User: The target is a helix-turn-helix domain-containing protein from Phascolarctobacterium, possibly just one domain of it. Where does this 67-residue minibinder sit on it?

Target: MWLSVGGMGDVMISEKAMLVGNRIKMMRLAKGLRQKHVADMLTISQSNMSNIESGRSGVNIEHLFTLQEIFACSMNDFFVDIEKSADKSSNKGYTVEDLFKIVAKLKG

Starting binder: PKLSPKLKEKIAKKILKLIEENGSGKIFSRLEIMVVVGEALDEADDDDDDVEGYTINDVVDYLLNDN

Computed backbone of the complex, before any changes:
Amino acid sequence: MWLSVGGMGDVMISEKAMLVGNRIKMMRLAKGLRQKHVADMLTISQSNMSNIESGRSGVNIEHLFTLQEIFACSMNDFFVDIEKSADKSSNKGYTVEDLFKIVAKLKG
Amino acid sequence: PKLSPKLKEKIAKKILKLIEENGSGKIFSRLEIMVVVGEALDEADDDDDDVEGYTINDVVDYLLNDN
Repeated sequence: MWLSVGGMGDVMISEKAMLVGNRIKMMRLAKGLRQKHVADMLTISQSNMSNIESGRSGVNIEHLFTLQEIFACSMNDFFVDIEKSADKSSNKGYTVEDLFKIVAKLKG
Repeated sequence: PKLSPKLKEKIAKKILKLIEENGSGKIFSRLEIMVVVGEALDEADDDDDDVEGYTINDVVDYLLNDN
């Protein structure tokens, strides 16, 4: 996959910022970290952290180094596909029925 | 963890959407559940968040308990 286009400057979400932001989000979630806690570690607002993860704001290089320390990852992990690491902590699968049980528990 | 009614509804909605998007034959990973639960927690504000002090793992473990 390669980068294709820049968008309009007033509503543009950069494709590169979205890719890096999504990787940050997925690594944070895989570690079980709340967005507000990571924002606090970076000394930014949760709003700004949300914008970074969605690609609405670019992440600066100093924050990337801090995130590398928090996630205990390599800098390269922010720029390459890390989806395969999602299976490392659990090989147990959950069916649609299991998910409906979650919904039922939330309604009870 | 103690989940407010507002947070419970938000989580349930995201779980139902996850089911709808993937069909009845899919086997879901723990990470996929953590993503939708984590998104719900990220969207909750402090006034509605009864799970302050709980991690995403704590909430997911609670939801997956067979009680």

Reply: It covers two patches. Binder helix 1, the following loop and part of helix 3 surround the target's hydrophobic C-terminal segment, from Y94 to L106. Binder helix 2 brings acidic side chains to a basic stretch that includes target K25, R28, R34 and K36. All structures and effects here are computed; none is measured.

User: How would you categorise I33L with E39F: affinity-enhancing, affinity-reducing or affinity-neutral?

Reply: Affinity-reducing, by prediction, so the starting design remains the running best. Binder L33 touches target Y94 and L99 as isoleucine did. In the same helix, F39 lies against target K25 and L29 but cannot form glutamate's salt bridge to K25. That loss is a plausible cause, although the substitutions are not separated.

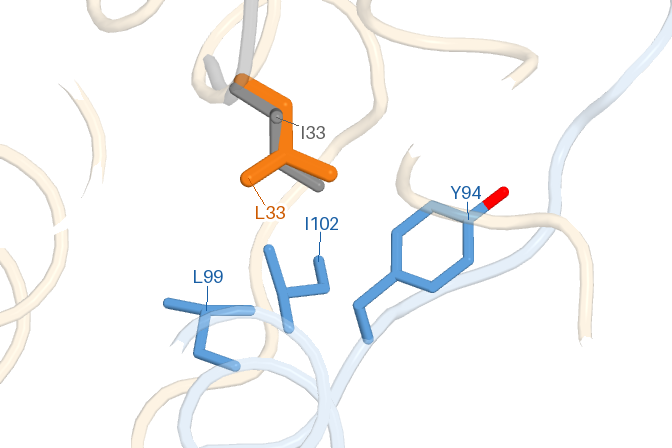
I33L beside target Y94, L99 and I102, with the old side chain gray, the new one orange and target residues blue. The close-ups each come from a single predicted structure, whose polar contacts are dashed; the text goes by what most predictions agree on, which may be fewer bonds.

User: Does I27L with F28Y weaken or strengthen binding?

Reply: Neither; predicted binding is steady, and the pair is not kept. In the binder loop, L27 still meets target G93 and T95. Binder Y28 loses target V96 but retains Y94 and L99, including a backbone hydrogen bond to Y94 that needs no particular side chain.

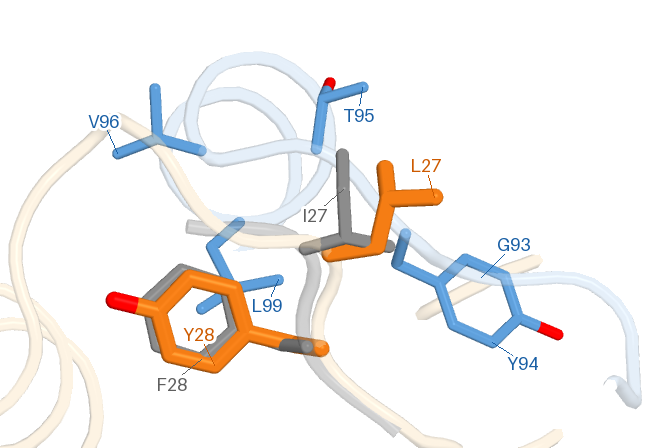
I27L and F28Y with target G93, Y94, T95, V96 and L99.

User: Does N67Q leave affinity intact?

Reply: Yes, predicted affinity is intact, and the running best stays. Neither amide makes a lasting target contact from the binder's last position in this design.

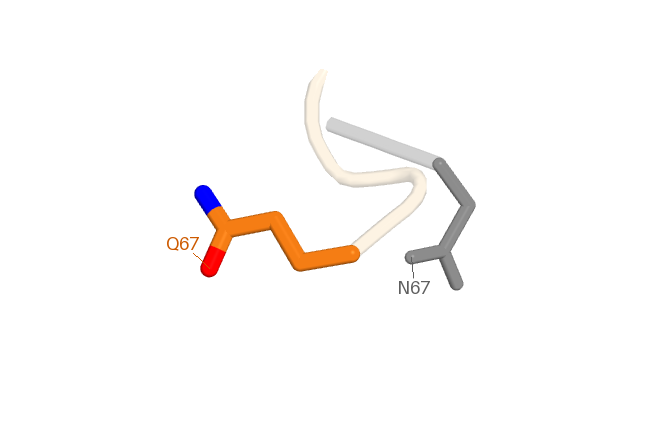
N67Q, with the old binder laid onto the new pose and no target residue near enough to draw.

User: What does V51I do to the strength of the complex?

Reply: Nothing notable in the model, so valine stays. The larger loop residue rests against target R34, which valine only grazed, while binder L41 loses its contact with that arginine. The changes may offset each other.

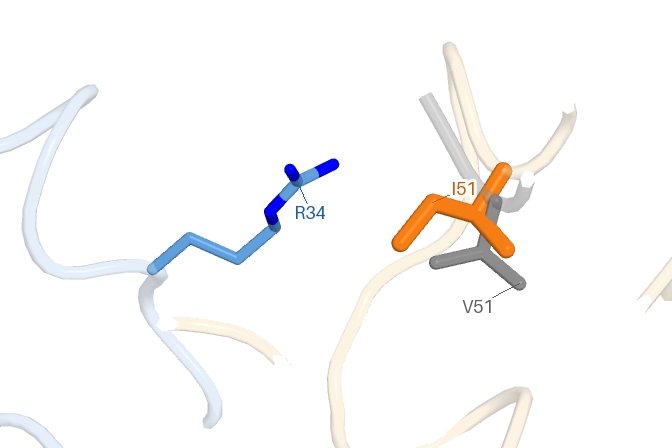
V51I beside target R34.

User: Relative to the running best, is the I15M and G38P variant tighter or looser?

Reply: Far looser, as predicted. In helix 1, M15 adds target I102 to its contacts with L99 and V103. Binder G38 only brushed target L29, whereas P38 meets target N22 in a shifted pose. Binder V35 leaves target M26 and L29, and binder D42 replaces E39 in pairing with target K25. Proline may distort helix 2, but neither substitution is tested alone.

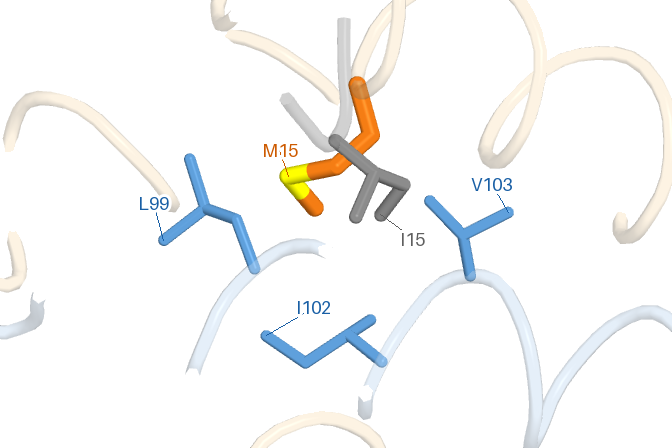
I15M with target L99, I102 and V103.

User: Which category fits N65K with N67Q?

Reply: Affinity-enhancing in the prediction, and this becomes the running best. Binder residue 65 gives up a backbone hydrogen bond to target K105, but the previously free end now settles Q67 against target Y94, D98 and K101. Binder I15 and V51 also gain target I102 and R34, respectively. Since N67Q alone is neutral, K65 seems to contribute, perhaps by repositioning the tail.

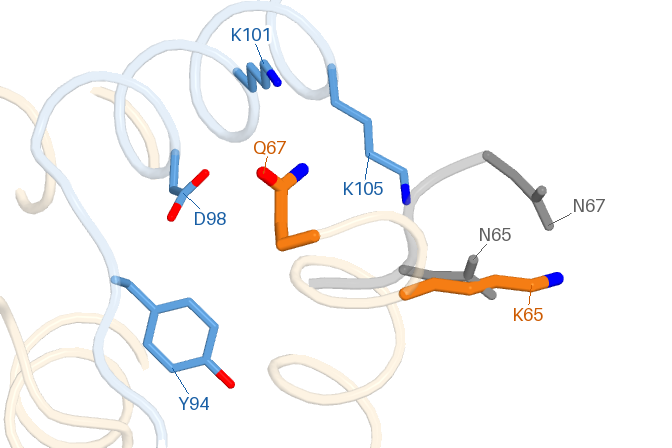
N65K and N67Q with target Y94, D98, K101 and K105, the old binder laid onto the new pose.

User: Is binding weaker or stronger with E39R?

Reply: Much weaker, the model predicts. The helix 2 salt bridge to target K25 disappears, and the arginine only skims target V11 in a shifted pose. Binder D42 also loses its bridge to target R28. A positive charge probably suits this basic patch poorly.

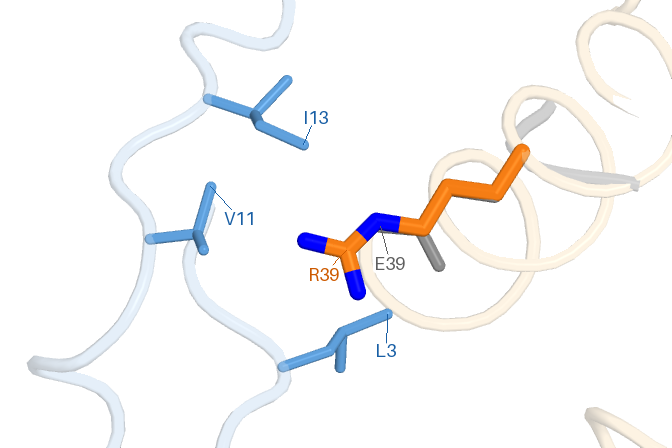
E39R with target L3, V11 and I13, the old binder laid onto the new pose.

User: Is affinity preserved with I56T?

Reply: Yes, computed affinity holds, and isoleucine stays. In helix 3, threonine keeps the backbone hydrogen bond and packing with target G32 but loses target L33. Binder D49 takes over from D45 in bridging to target R34, so nearby adjustments may compensate.

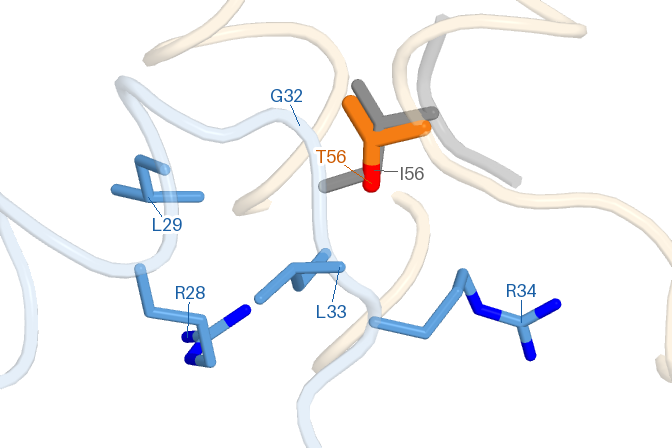
I56T with target R28, L29, G32, L33 and R34.

User: How does L16F with D42N affect the strength of the complex?

Reply: It is predicted to weaken it greatly. In helix 1, F16 keeps target F100 but loses V103. In helix 2, uncharged N42 still touches target Q35, but loses the hydrogen bond to its backbone and the salt bridge to target R28. Both patches are disturbed, so either substitution could be responsible.

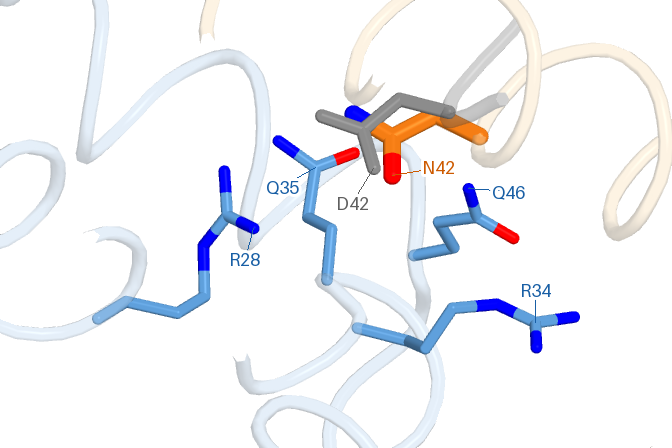
D42N with target R28, R34, Q35 and Q46.

User: Is D42N with N57S tighter or looser than the running best?

Reply: Looser, by prediction. The pose moves, taking binder N42 away from target R28 and Q35 to N22 and K25. In helix 3, N57 hydrogen-bonded to the backbone of target K31, whereas S57 bonds to target D81. Both D42N variants fare worse, which suggests the charge matters, though neither isolates it.

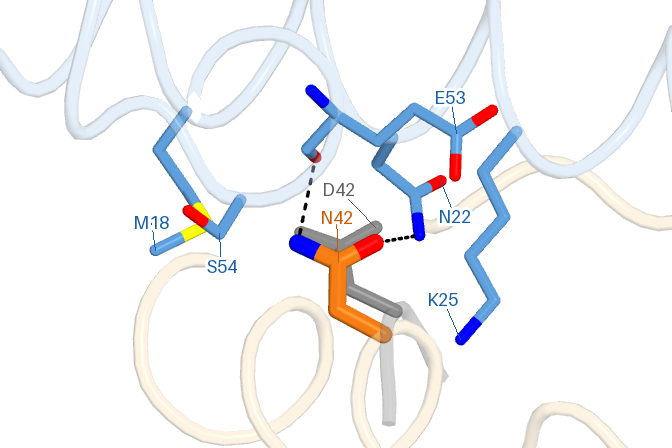
D42N with target M18, N22, K25, E53 and S54, the old binder laid onto the new pose.

User: How would you classify L63V?

Reply: Strongly affinity-reducing in the model. Leucine in helix 3 spans target I102 and L106, while valine reaches only I102. Binder L31 and V35 also lose target A30 and L29, respectively. Valine is probably too short for this hydrophobic surface, and it favors helices less.

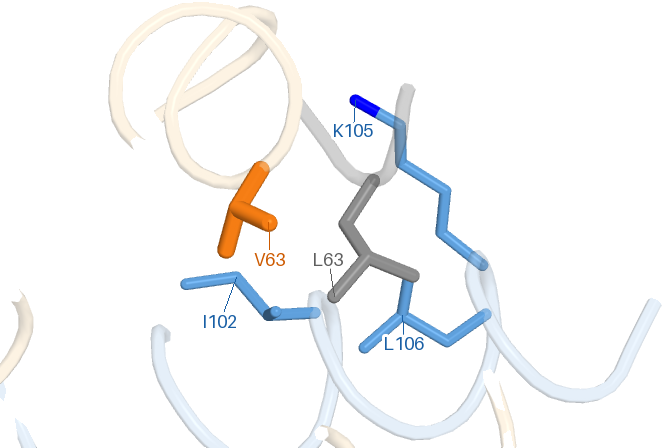
L63V with target I102, K105 and L106.

User: Does D46Q weaken or strengthen binding?

Reply: It strengthens predicted binding and joins N65K and N67Q in the running best. The helix 2 aspartate hardly reached target Q46, whereas the binder's new glutamine lies against it. Binder L18 gains target L99, and binder I56 gains target R34. The extra length may explain the improvement, though removing the charge could also matter.

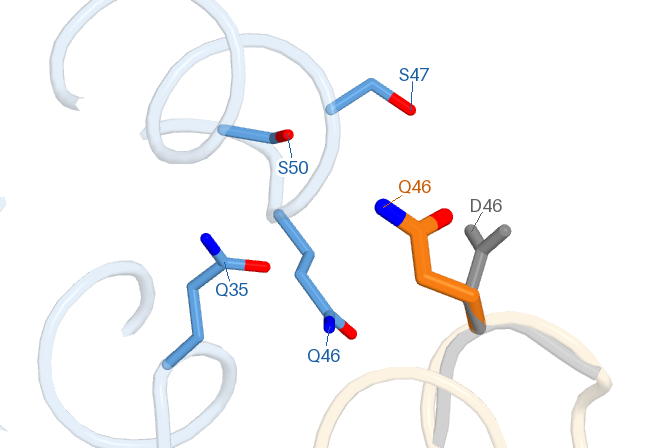
Binder D46Q with target Q35, Q46, S47 and S50.

User: Does K8R leave affinity intact?

Reply: Yes, it is expected to be about the same, so lysine stays. In helix 1, arginine keeps the packing against target L106 and adds hydrogen bonds to the backbone of target K105 and L106. Binder L18 and L41 lose contacts, possibly cancelling any gain.

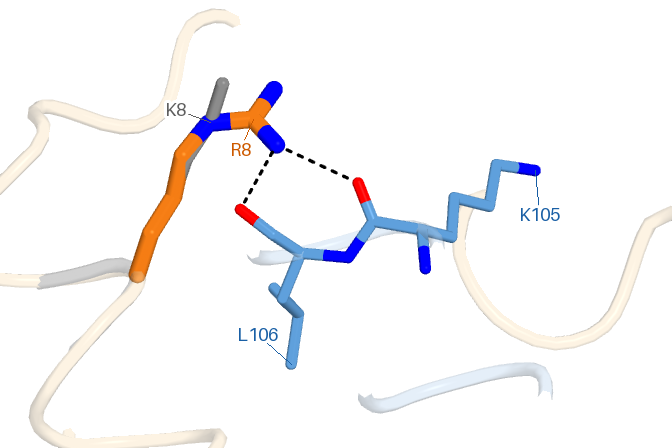
K8R beside target K105 and L106.

User: What does K8R together with L18M do to the complex?

Reply: Nothing notable to its predicted strength, and neither is kept. Binder R8 makes the same added hydrogen bonds, while M18 only grazes target L99, where leucine sat more closely. Extra hydrogen bonds need not help, since they compete with water.

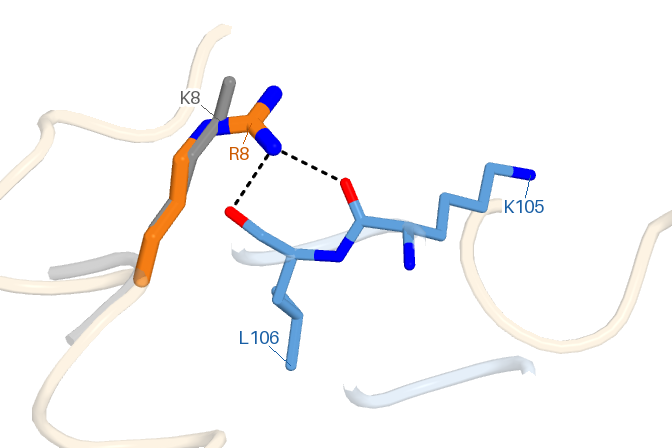
K8R in the paired variant, with target K105 and L106.

User: Does L63N give a tighter or a looser binder than the running best?

Reply: A looser one, according to the prediction. Asparagine keeps target I102 but loses L106, as valine did, and binder A12 loses target L106 too. Both results suggest that this position needs leucine's hydrophobic reach.

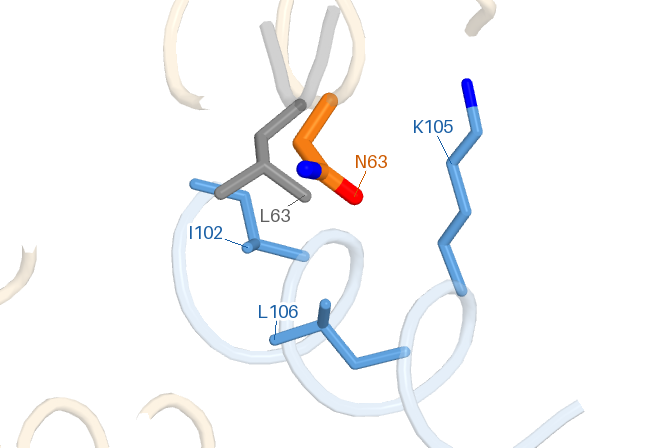
L63N with target I102, K105 and L106.

User: Which category does L18M alone fall into?

Reply: Affinity-neutral, as modelled, so leucine stays. Methionine again makes only glancing contact with target L99. That helix 1 contact comes and goes among variants, which suggests it is peripheral.

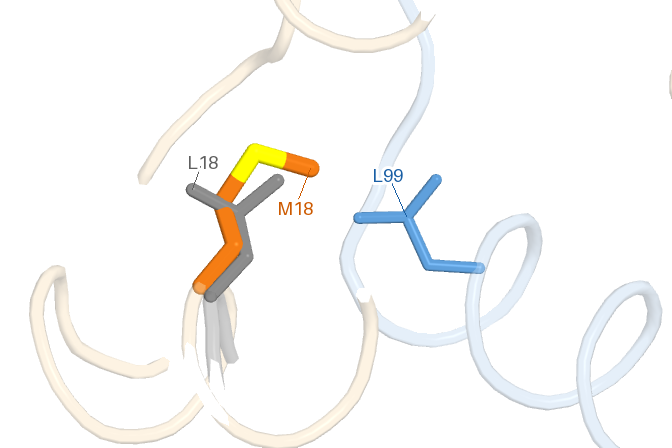
L18M beside target L99.

User: Does I15K with D42Y weaken or strengthen binding?

Reply: It weakens predicted binding greatly. No reliable pose emerges, so the new contacts are unknown. Lysine puts a charge where binder I15 met target L99, I102 and V103, and tyrosine removes the acid that paired with target R28. Either could be damaging.

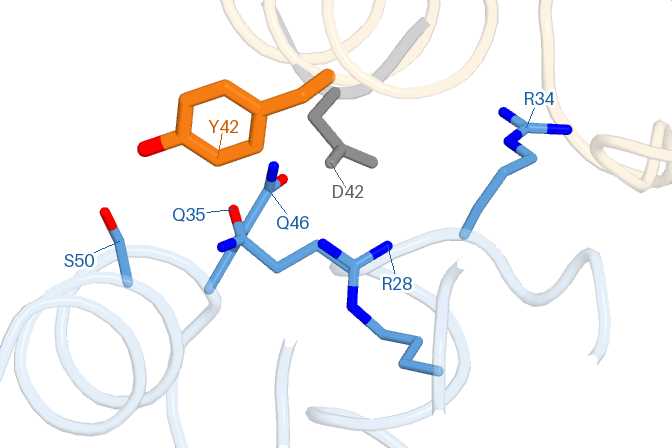
D42Y with target R28, R34, Q35, Q46 and S50, the variant laid onto the earlier design's pose.

User: Does affinity hold with K26Y?

Reply: Yes, in the model, and the running best is unchanged. Either side chain in this binder loop only brushes target Y94, T95 and V96, so the ring seems to have little to grip.

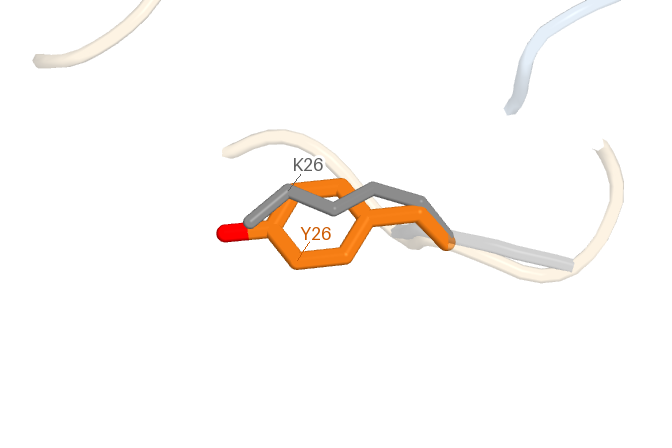
K26Y, with no target residue near enough to draw.

User: What does I15V do to the strength of the complex?

Reply: Nothing notable is predicted, so isoleucine stays. Valine loses target I102 but holds L99 and V103, which apparently suffices for this helix 1 position.

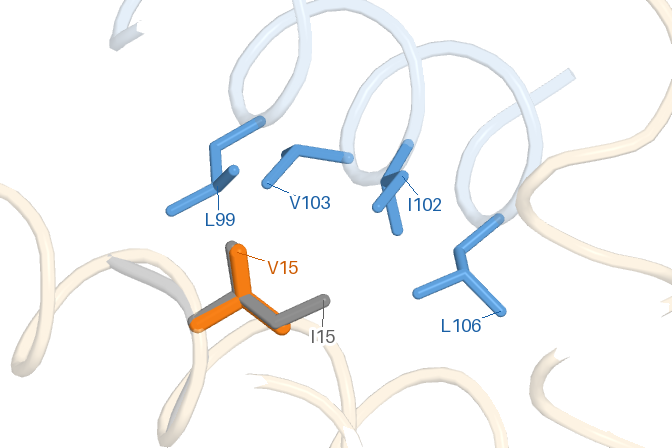
I15V with target L99, I102, V103 and L106.

User: Which design is best overall?

Reply: The one carrying D46Q, N65K and N67Q. It is predicted to bind far better than the start, with a confidently modelled interface.

Final binder: PKLSPKLKEKIAKKILKLIEENGSGKIFSRLEIMVVVGEALDEADQDDDDVEGYTINDVVDYLLKDQ

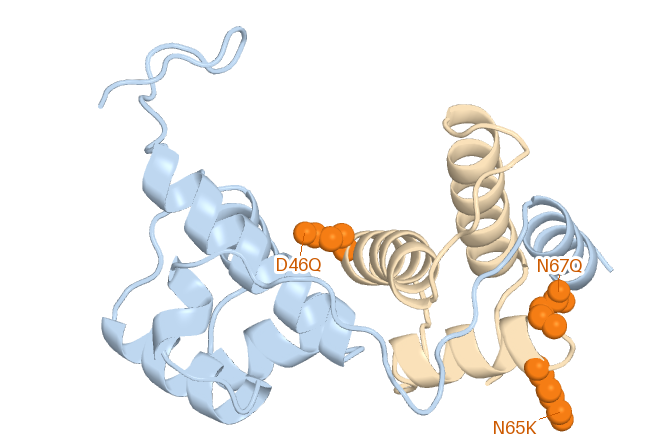
The final complex, with the target pale blue, the binder pale orange and side chains that differ from the start as orange spheres.

User: What does this target want from a binder?

Reply: The predictions favor hydrophobic cover for target Y94, L99, F100, I102, V103 and L106, supplied by binder I15, L16, I19, F28, I33, L63 and L64. Binder position 63 prefers leucine to valine or asparagine, while position 15 tolerates valine. Backbone hydrogen bonds join binder F28 to target Y94 and binder I56 to target G32, and both survive the side-chain changes tried there.

At the basic patch, the predictions favor acids: binder E39 facing target K25 and, on evidence from paired substitutions only, binder D42 facing target R28. At the edges, they favor glutamine at binder position 46, and K65 together with Q67 at the binder's tail.

They argue against reversing the charge at binder position 39 or shortening the side chain at 63. Less certainly, because each comes with another substitution, they also argue against proline within helix 2, a charge at binder position 15 and phenylalanine at 16 or 39.